Side-chain changes in a minibinder against an LprI family protein

A binder for this site on the LprI family lysozyme inhibitor from Wielerella bovis had to cover greasy side chains while accommodating the polar loops around them. The target presented Val33, Phe37, Tyr100, Met104 and Met107, bordered by one loop bearing Glu32 and another bearing Asn92, Asp93 and His96. All structures and all shifts in binding described here were computed, not measured.

Target sequence: MQKIPLILFCLYSSAFATGSPEWQYNPCSHLEVGFEFGQCIDKYHAQSEKKLNDTFQRMLNIIGKDDPNGQKHWWQSQKMWRNWVNYECQPNDPHHNSSYVPVMIKMCQANKMQLRERHLWHIFTLKK

Starting binder sequence: MTRERRLRHQRDLIEMFGLFLLPERRRAFAREATRAFDRADARGATPAETFAIAYRLFLKYQR

The two are predicted to dock like this:
Amino acid sequence: MQKIPLILFCLYSSAFATGSPEWQYNPCSHLEVGFEFGQCIDKYHAQSEKKLNDTFQRMLNIIGKDDPNGQKHWWQSQKMWRNWVNYECQPNDPHHNSSYVPVMIKMCQANKMQLRERHLWHIFTLKK
Amino acid sequence: MTRERRLRHQRDLIEMFGLFLLPERRRAFAREATRAFDRADARGATPAETFAIAYRLFLKYQR
Repeated sequence: MQKIPLILFCLYSSAFATGSPEWQYNPCSHLEVGFEFGQCIDKYHAQSEKKLNDTFQRMLNIIGKDDPNGQKHWWQSQKMWRNWVNYECQPNDPHHNSSYVPVMIKMCQANKMQLRERHLWHIFTLKK
Repeated sequence: MTRERRLRHQRDLIEMFGLFLLPERRRAFAREATRAFDRADARGATPAETFAIAYRLFLKYQR
């Protein structure tokens, strides 16, 4: 089992942040901003979270129980990533009470889940 | 989509994305987005194209 994926993730995270337009794609972009858009974003978020969690679990299975340090490392990495998403996906106007705030938070989080899922998939493909 | 609904949608996009911009950048974002929406409307832009314009400008003004 390899410990190198963390280092490669840091390098790939920079490249993904600057180079990939796919994280801009929003399956709800054809809808007017409103109730239907919000429902679509809720579904997008839930599906993105499930896909990421499934891929993360597959990664842990590939690492296997015979590498507990690798298992612990990636759990800590995922927790740190989730904390970063929580901080990053916040409005810059702390006093704004718009009904758009929850929708934007979920859209921001879902987009980052898509990117993280692709990155984890790339890492564990290197281990196949 | 009527003209009134289209303009409301554009304003909603500006407000929604602006929540995640630094306050001092929101007016410039709004002005550039409005100009870009006007040009896109002249070309018959779809709602998805309008969203993509807003998102691309949002990313520009996040930096």

The 63-residue binder initially laid its first helix across the target's Val33, Tyr100 and Met104, and its third helix along Trp23, Ser29 and His30. Each mutant was built from the best design so far, called the incumbent, and compared with it.

His9Asn and Leu19Ala, made together, were predicted to be beneficial. Both lay in the first helix. Asn9 kept the histidine's contact with the target's Glu32 and added a hydrogen bond to the backbone of Val33. Ala19 gave up the leucine's packing on His96, Ser98 and Tyr100 and its backbone bond to Asn92, forming a backbone hydrogen bond to His96 instead. Neither change could be credited alone, and both were carried forward.

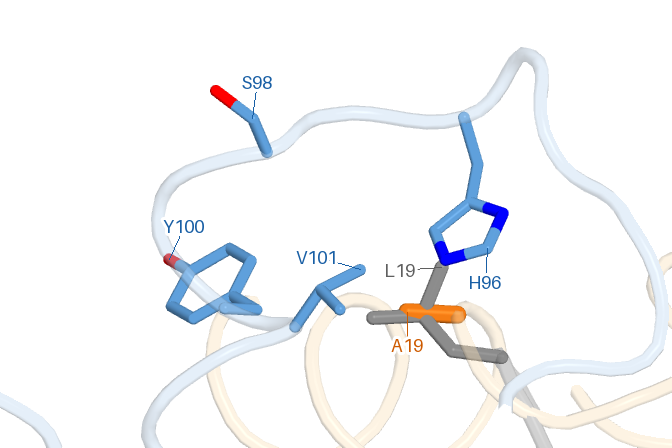
Leu19Ala beside target His96, Ser98, Tyr100 and Val101, with the old side chain in gray, the new one in orange and target residues in blue. Throughout, dashed lines are the polar contacts of just the one model drawn; a bond that most other predictions lack is treated as absent in the text.

With Met16Tyr, computed binding went down sharply. The methionine, in the first helix, had nestled among the target's Val33, Phe37, Tyr100 and Met104, whereas the mutant could not be placed reliably on the target. A rigid ring with a polar tip probably fitted poorly where a flexible, nonpolar chain had adapted to its neighbours.

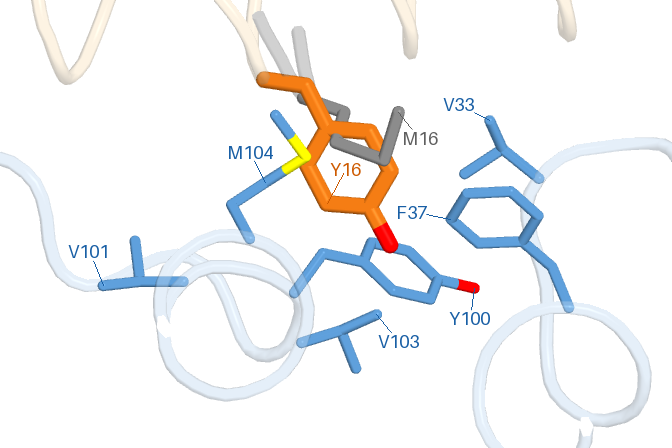
Met16Tyr among target Val33, Phe37, Tyr100 and Met104.

Pro47Val scored above the incumbent and was retained. In the third helix, the proline had touched only the target's His30, while valine also reached Leu31 and Glu32. Its branched side chain appeared to cover this loop more fully than the compact proline ring.

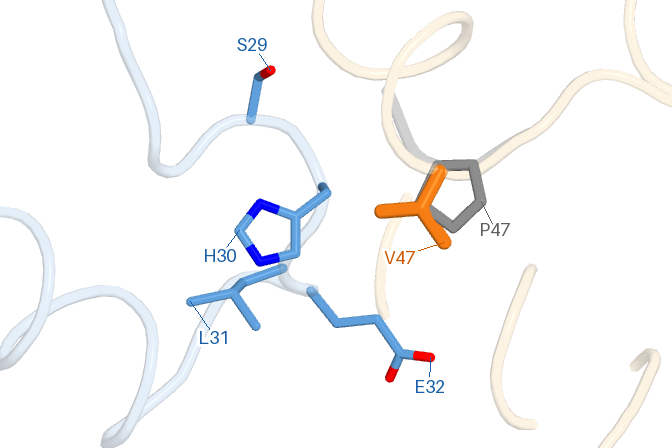
Pro47Val against target His30, Leu31 and Glu32.

The mutant carrying Phe51Leu and Arg63Glu was expected to be a much weaker binder. Leu51, in the third helix, still met the target's Ser29 but exchanged Phe37 for Trp23, and the binder's Tyr55 lost its hydrogen bond to Asn111. The terminal residue 63 made no lasting contact in either form. Losing the contact between aromatic rings was a plausible cause, although the charge reversal could not be excluded.

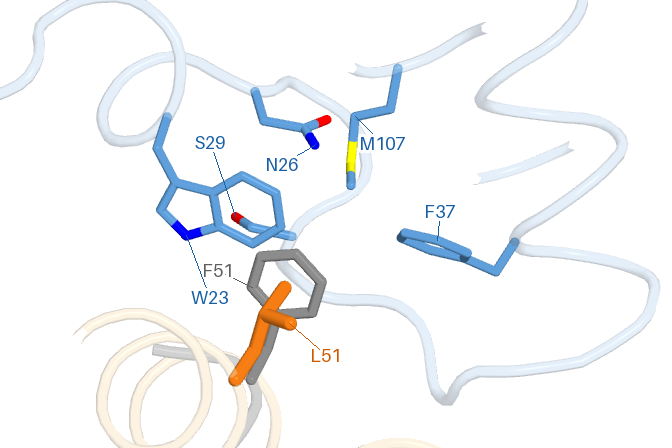
Phe51Leu near target Trp23, Ser29, Phe37 and Met107.

Asn9Tyr with Tyr55Glu scored far below the incumbent. No dependable model of the complex emerged. The pair removed both the hydrogen bond from Asn9 to the target's Val33 backbone and the third-helix tyrosine that had rested on Trp23 and bonded to Asn111. Added bulk at position 9 or a negative charge near the target's Glu22 might have been responsible.

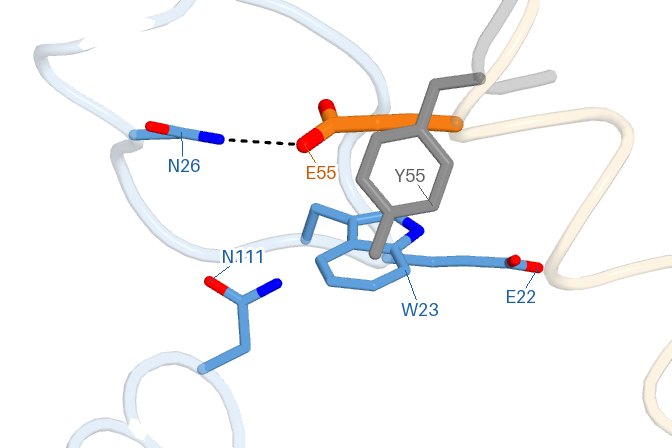
Tyr55Glu near target Glu22, Trp23, Asn26 and Asn111.

Combining Arg5Lys and Phe58Trp made the modelled interface deteriorate severely. Yet Lys5, in the first helix, preserved the salt bridge to the target's Glu32, and Trp58, in the third, still lay against Met104. The binder's Arg26 lost a hydrogen bond to His96, but small gains appeared elsewhere. The contacts did not explain so large a decline or reveal which change caused it.

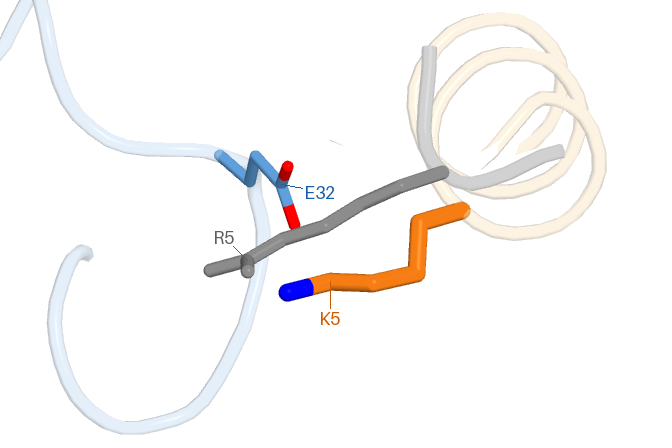
Arg5Lys beside target Glu32.

Phe17Ile was predicted to be strongly deleterious. The phenylalanine had extended from the first helix onto the target's Met104 and Met107, and without it the binding mode became uncertain. Methionine packs well against aromatic faces, and the shorter, branched isoleucine presumably could not supply the same reach or flat surface.

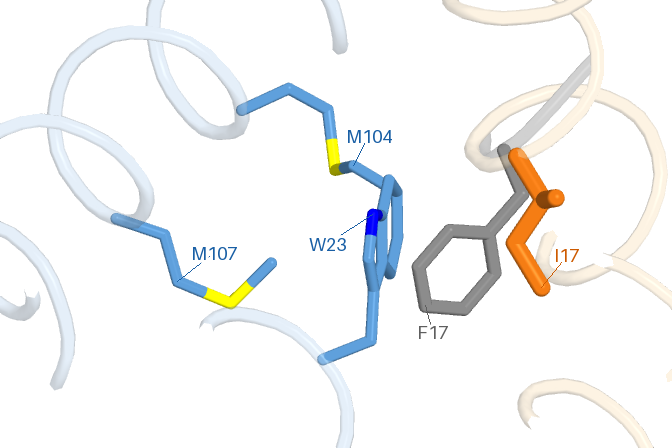
Phe17Ile near target Trp23, Met104 and Met107.

Computed binding went down with Pro23Arg. The proline, in the second helix, had rested against the target's Asp93. Despite its complementary charge, arginine only grazed that residue and formed no salt bridge, while the binder's Tyr55 lost its bond to Asn111. The rigid proline may have helped hold this part of the binder in shape.

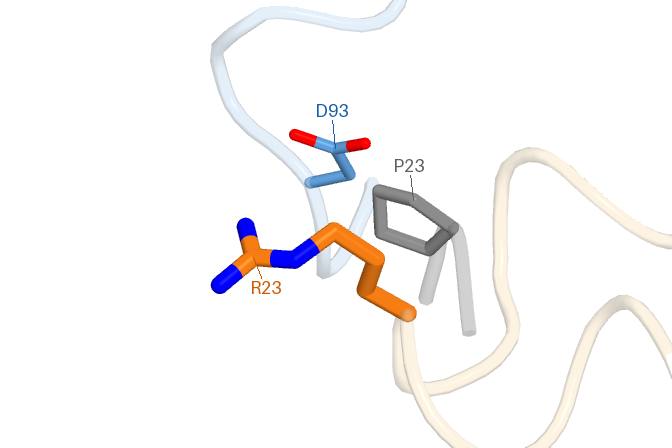
Pro23Arg beside target Asp93.

Asp12Met was expected to give a weaker binder. From the first helix, the aspartate had touched the target's Val33 and accepted a hydrogen bond from Tyr100. Methionine packed against both but lacked that bond, suggesting that extra nonpolar contact was a poor exchange for a short, polar side chain here.

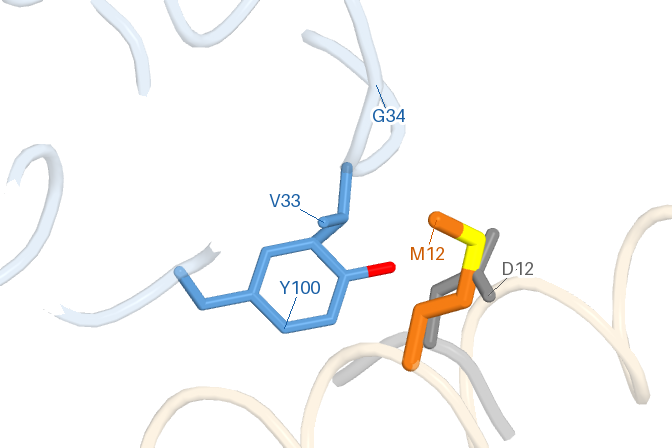
Asp12Met near target Val33, Gly34 and Tyr100.

The modelled interface improved with Leu13Ser, which joined the incumbent. This first-helix leucine had leaned on the target's Val33, which serine scarcely reached. Elsewhere, the binder's Phe51 gained contact with Trp23, and Asp12 lost its hydrogen bond to Tyr100, so that bond was evidently not essential. The smaller residue may have let the helices settle differently, but the contacts gave no clear explanation.

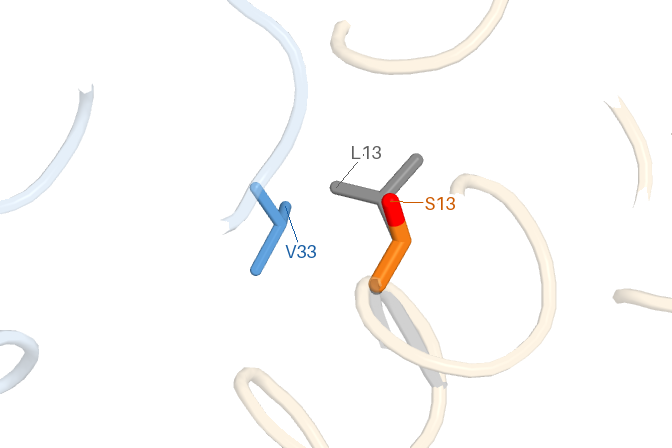
Leu13Ser beside target Val33.

Phe20Tyr scored below the incumbent. At the end of the first helix, the phenylalanine had sat among the target's Cys89, Gln90, Pro91, Met104 and Ile105, with its backbone bonded to that of Asn92. Tyrosine kept this bond and added hydrogen bonds to the backbone of Cys89 and Gln90, but no longer packed on Cys89 or Ile105. Accommodating the hydroxyl seemed to cost more in fit than the new bonds returned.

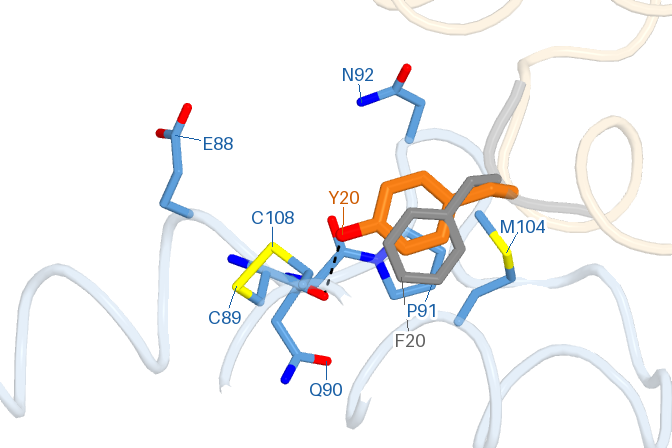
Phe20Tyr among target Cys89, Gln90, Pro91, Asn92 and Met104.

For Met16Val, computed binding fell steeply, and the mutant found no well-defined position on the target. Valine was probably too short to span the target's Val33, Phe37, Tyr100 and Met104, and its branching also suits helices poorly. Taken with the tyrosine result, this suggested that the position needed length and flexibility as well as nonpolar character.

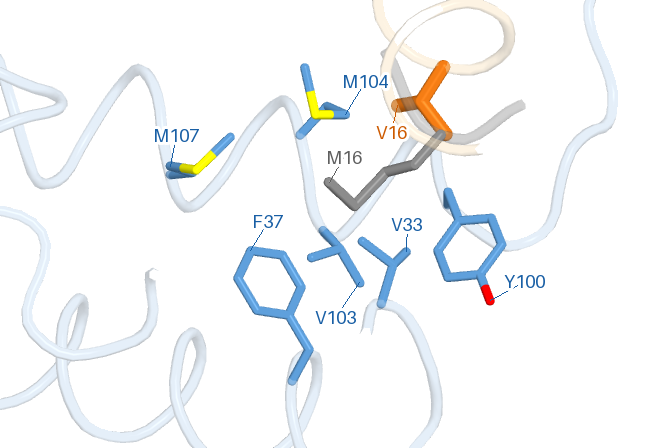
Met16Val among target Val33, Phe37, Tyr100 and Met104.

Asn9Gln was predicted to be highly deleterious. Glutamine still touched the target's Glu32 but lost the hydrogen bond to the Val33 backbone, and the binder's Val47 slipped off Leu31. A new backbone bond from the binder's Gln62 to Asn92 did not compensate. The side chains differ by a single methylene, so the amide apparently had to sit at just the distance that asparagine provided.

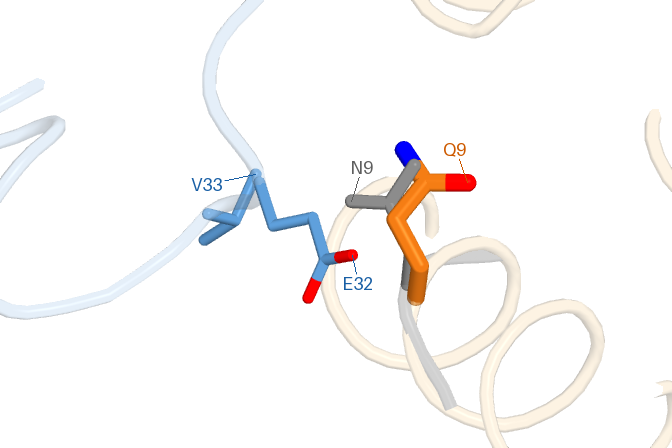
Asn9Gln beside target Glu32 and Val33.

With Phe51Val, the modelled interface deteriorated. The phenylalanine had by then spanned the target's Trp23, Ser29, Phe37 and Met107, while valine reached only Trp23 and Val33. The binder's Phe17 also left Met107, Val47 left His30, and Phe20 lost its backbone bond to Asn92. As with leucine earlier, contact with Phe37 disappeared, which pointed to a need for the larger ring.

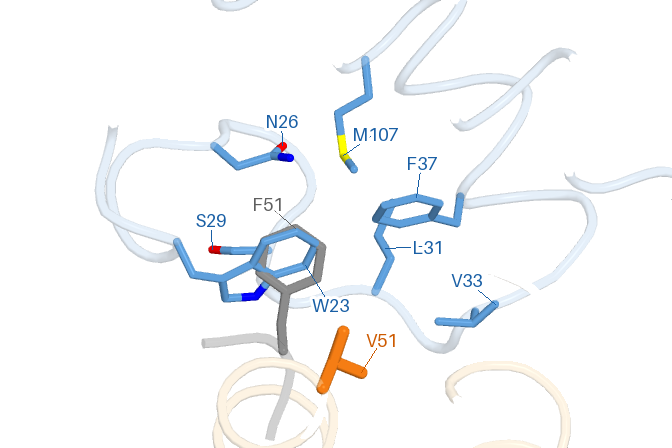
Phe51Val near target Trp23, Ser29, Val33, Phe37 and Met107.

Phe20Asn together with Gln62His was expected to yield a far weaker binder. The resulting complex was too uncertain to interpret. Gln62, near the binder's C terminus, had only brushed the target's Asn92, whereas Phe20 had been extensively packed between Pro91, Met104 and their neighbours. Replacing that ring with a small amide was the likelier cause, though the changes were not separated.

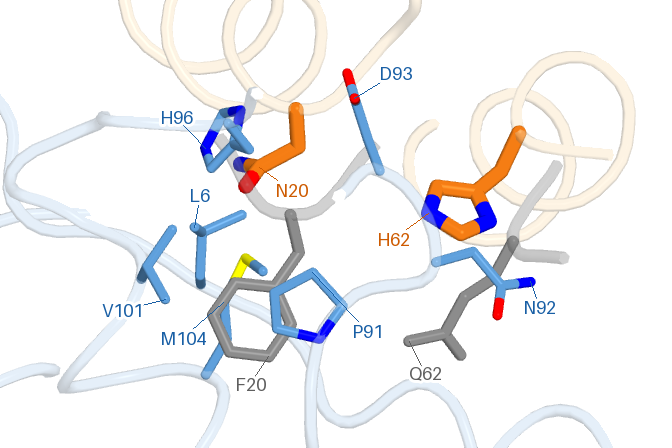
Phe20Asn and Gln62His near target Pro91, Asn92, Asp93 and Met104.

Phe20Leu also scored far below the incumbent, with no trustworthy placement on the target. Leucine remained nonpolar but lacked the broad face that phenylalanine had offered to the target's Pro91, Met104 and Ile105. Because tyrosine had done less harm than either leucine or the asparagine-containing pair, ring shape appeared to matter more than hydrophobicity alone.

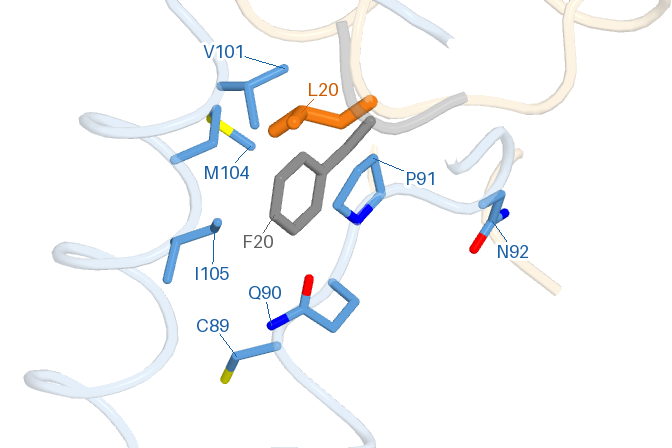
Phe20Leu, overlaid on the incumbent's pose, among target Cys89, Gln90, Pro91, Met104 and Ile105.

Phe17His lowered computed binding. Histidine held on to the target's Met104 but not Met107. In the binder's third helix, Phe51 lost Trp23 and Tyr55 lost its hydrogen bonds to Glu22 and Asn111. The smaller, polar ring was tolerated better than isoleucine, consistent with a preference for a flat side chain large enough to cover both methionines.

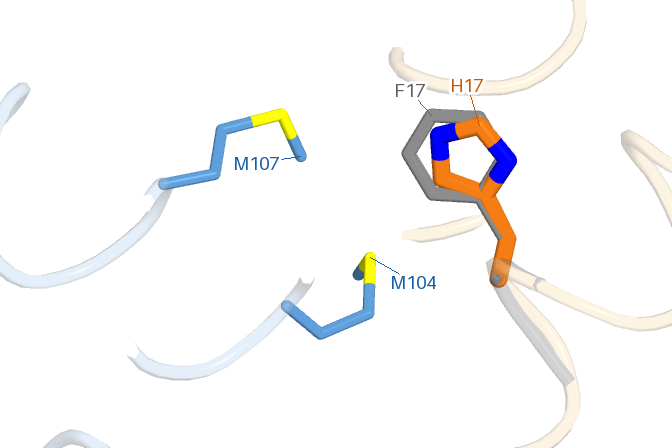
Phe17His against target Met104 and Met107.

Leu22Tyr was expected to give a stronger binder and became the incumbent. In the loop following the first helix, leucine had touched the target's Asn92 and Asp93. Tyrosine touched only Asn92, and the binder's Pro23 also drew away from Asp93. A ring with a hydroxyl may have suited this polar edge better, but the contacts alone did not account for the gain.

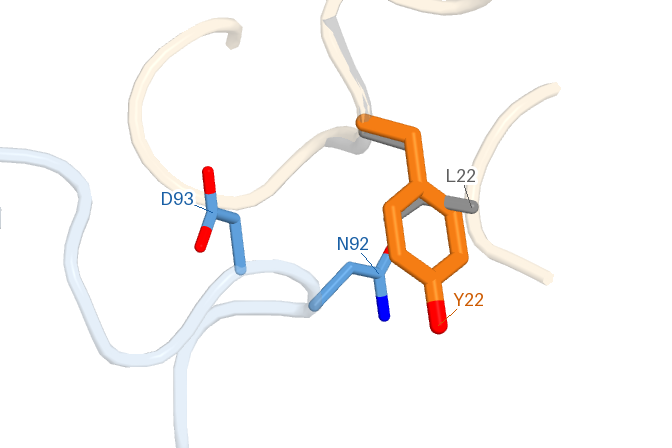
Leu22Tyr beside target Asn92 and Asp93.

Tyr55Ala was predicted to be neutral and was not adopted. The tyrosine had packed on the target's Glu22, Trp23 and Met107 and hydrogen-bonded to Glu22 and Asn111. Alanine touched just Trp23 and Gln24, while the binder's Phe17 gained Trp23 and Phe51 moved from Trp23 to Gln24. Repacking may have offset the loss. The tyrosine's bonds thus seemed dispensable, making their disappearance a doubtful explanation for earlier declines.

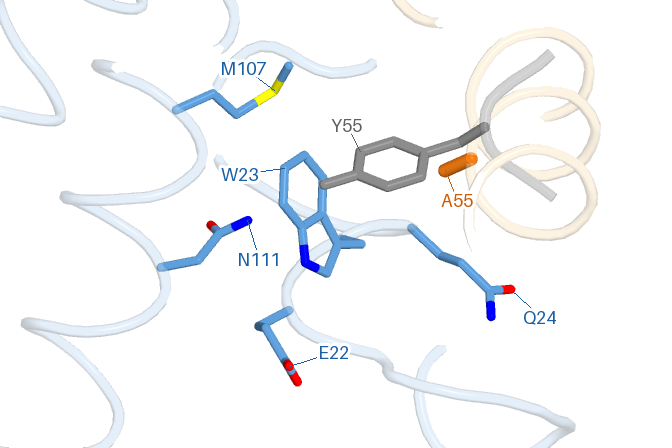
Tyr55Ala near target Glu22, Trp23, Gln24, Met107 and Asn111.

The best design overall carried His9Asn, Leu13Ser, Leu19Ala, Leu22Tyr and Pro47Val. It was predicted to bind far better than the starting design, and its interface was modelled with confidence.

Final binder sequence: MTRERRLRNQRDSIEMFGAFLYPERRRAFAREATRAFDRADARGATVAETFAIAYRLFLKYQR

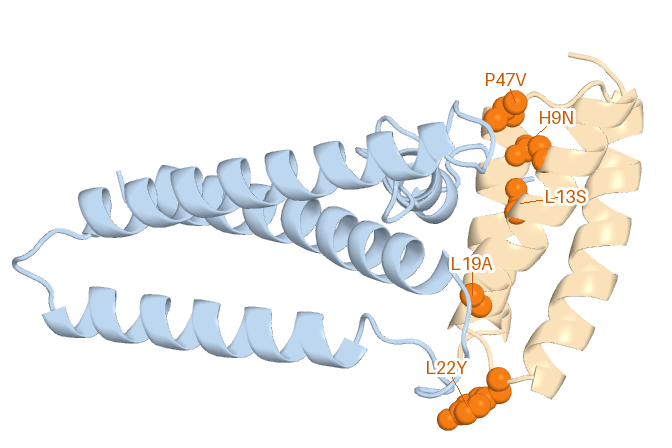
The final complex, with the target in pale blue, the binder in pale orange and side chains that differ from the start as orange spheres.

The predictions favored a closely fitted nonpolar core on the binder: flexible Met16 among the target's Val33, Phe37, Tyr100 and Met104, Phe17 across Met104 and Met107, Phe20 between Pro91, Met104 and Ile105, and Phe51 reaching Phe37. Around that core, they favored a short amide at binder position 9 to bond with the target's Val33 backbone, and valine at 47 against the loop from His30 to Glu32. Serine at 13 and tyrosine at 22 were preferred for less certain reasons, alanine at 19 was supported only alongside Asn9, and position 55 tolerated either tyrosine or alanine.

The predictions weighed against replacing the core phenylalanines with aliphatic residues or more polar rings, putting a short branched chain or bulky ring at 16, lengthening Asn9, or exchanging Asp12 for methionine or Pro23 for arginine. At this site, the modelled fit of each side chain appeared to count for more than simply adding hydrogen bonds, charge or nonpolar surface.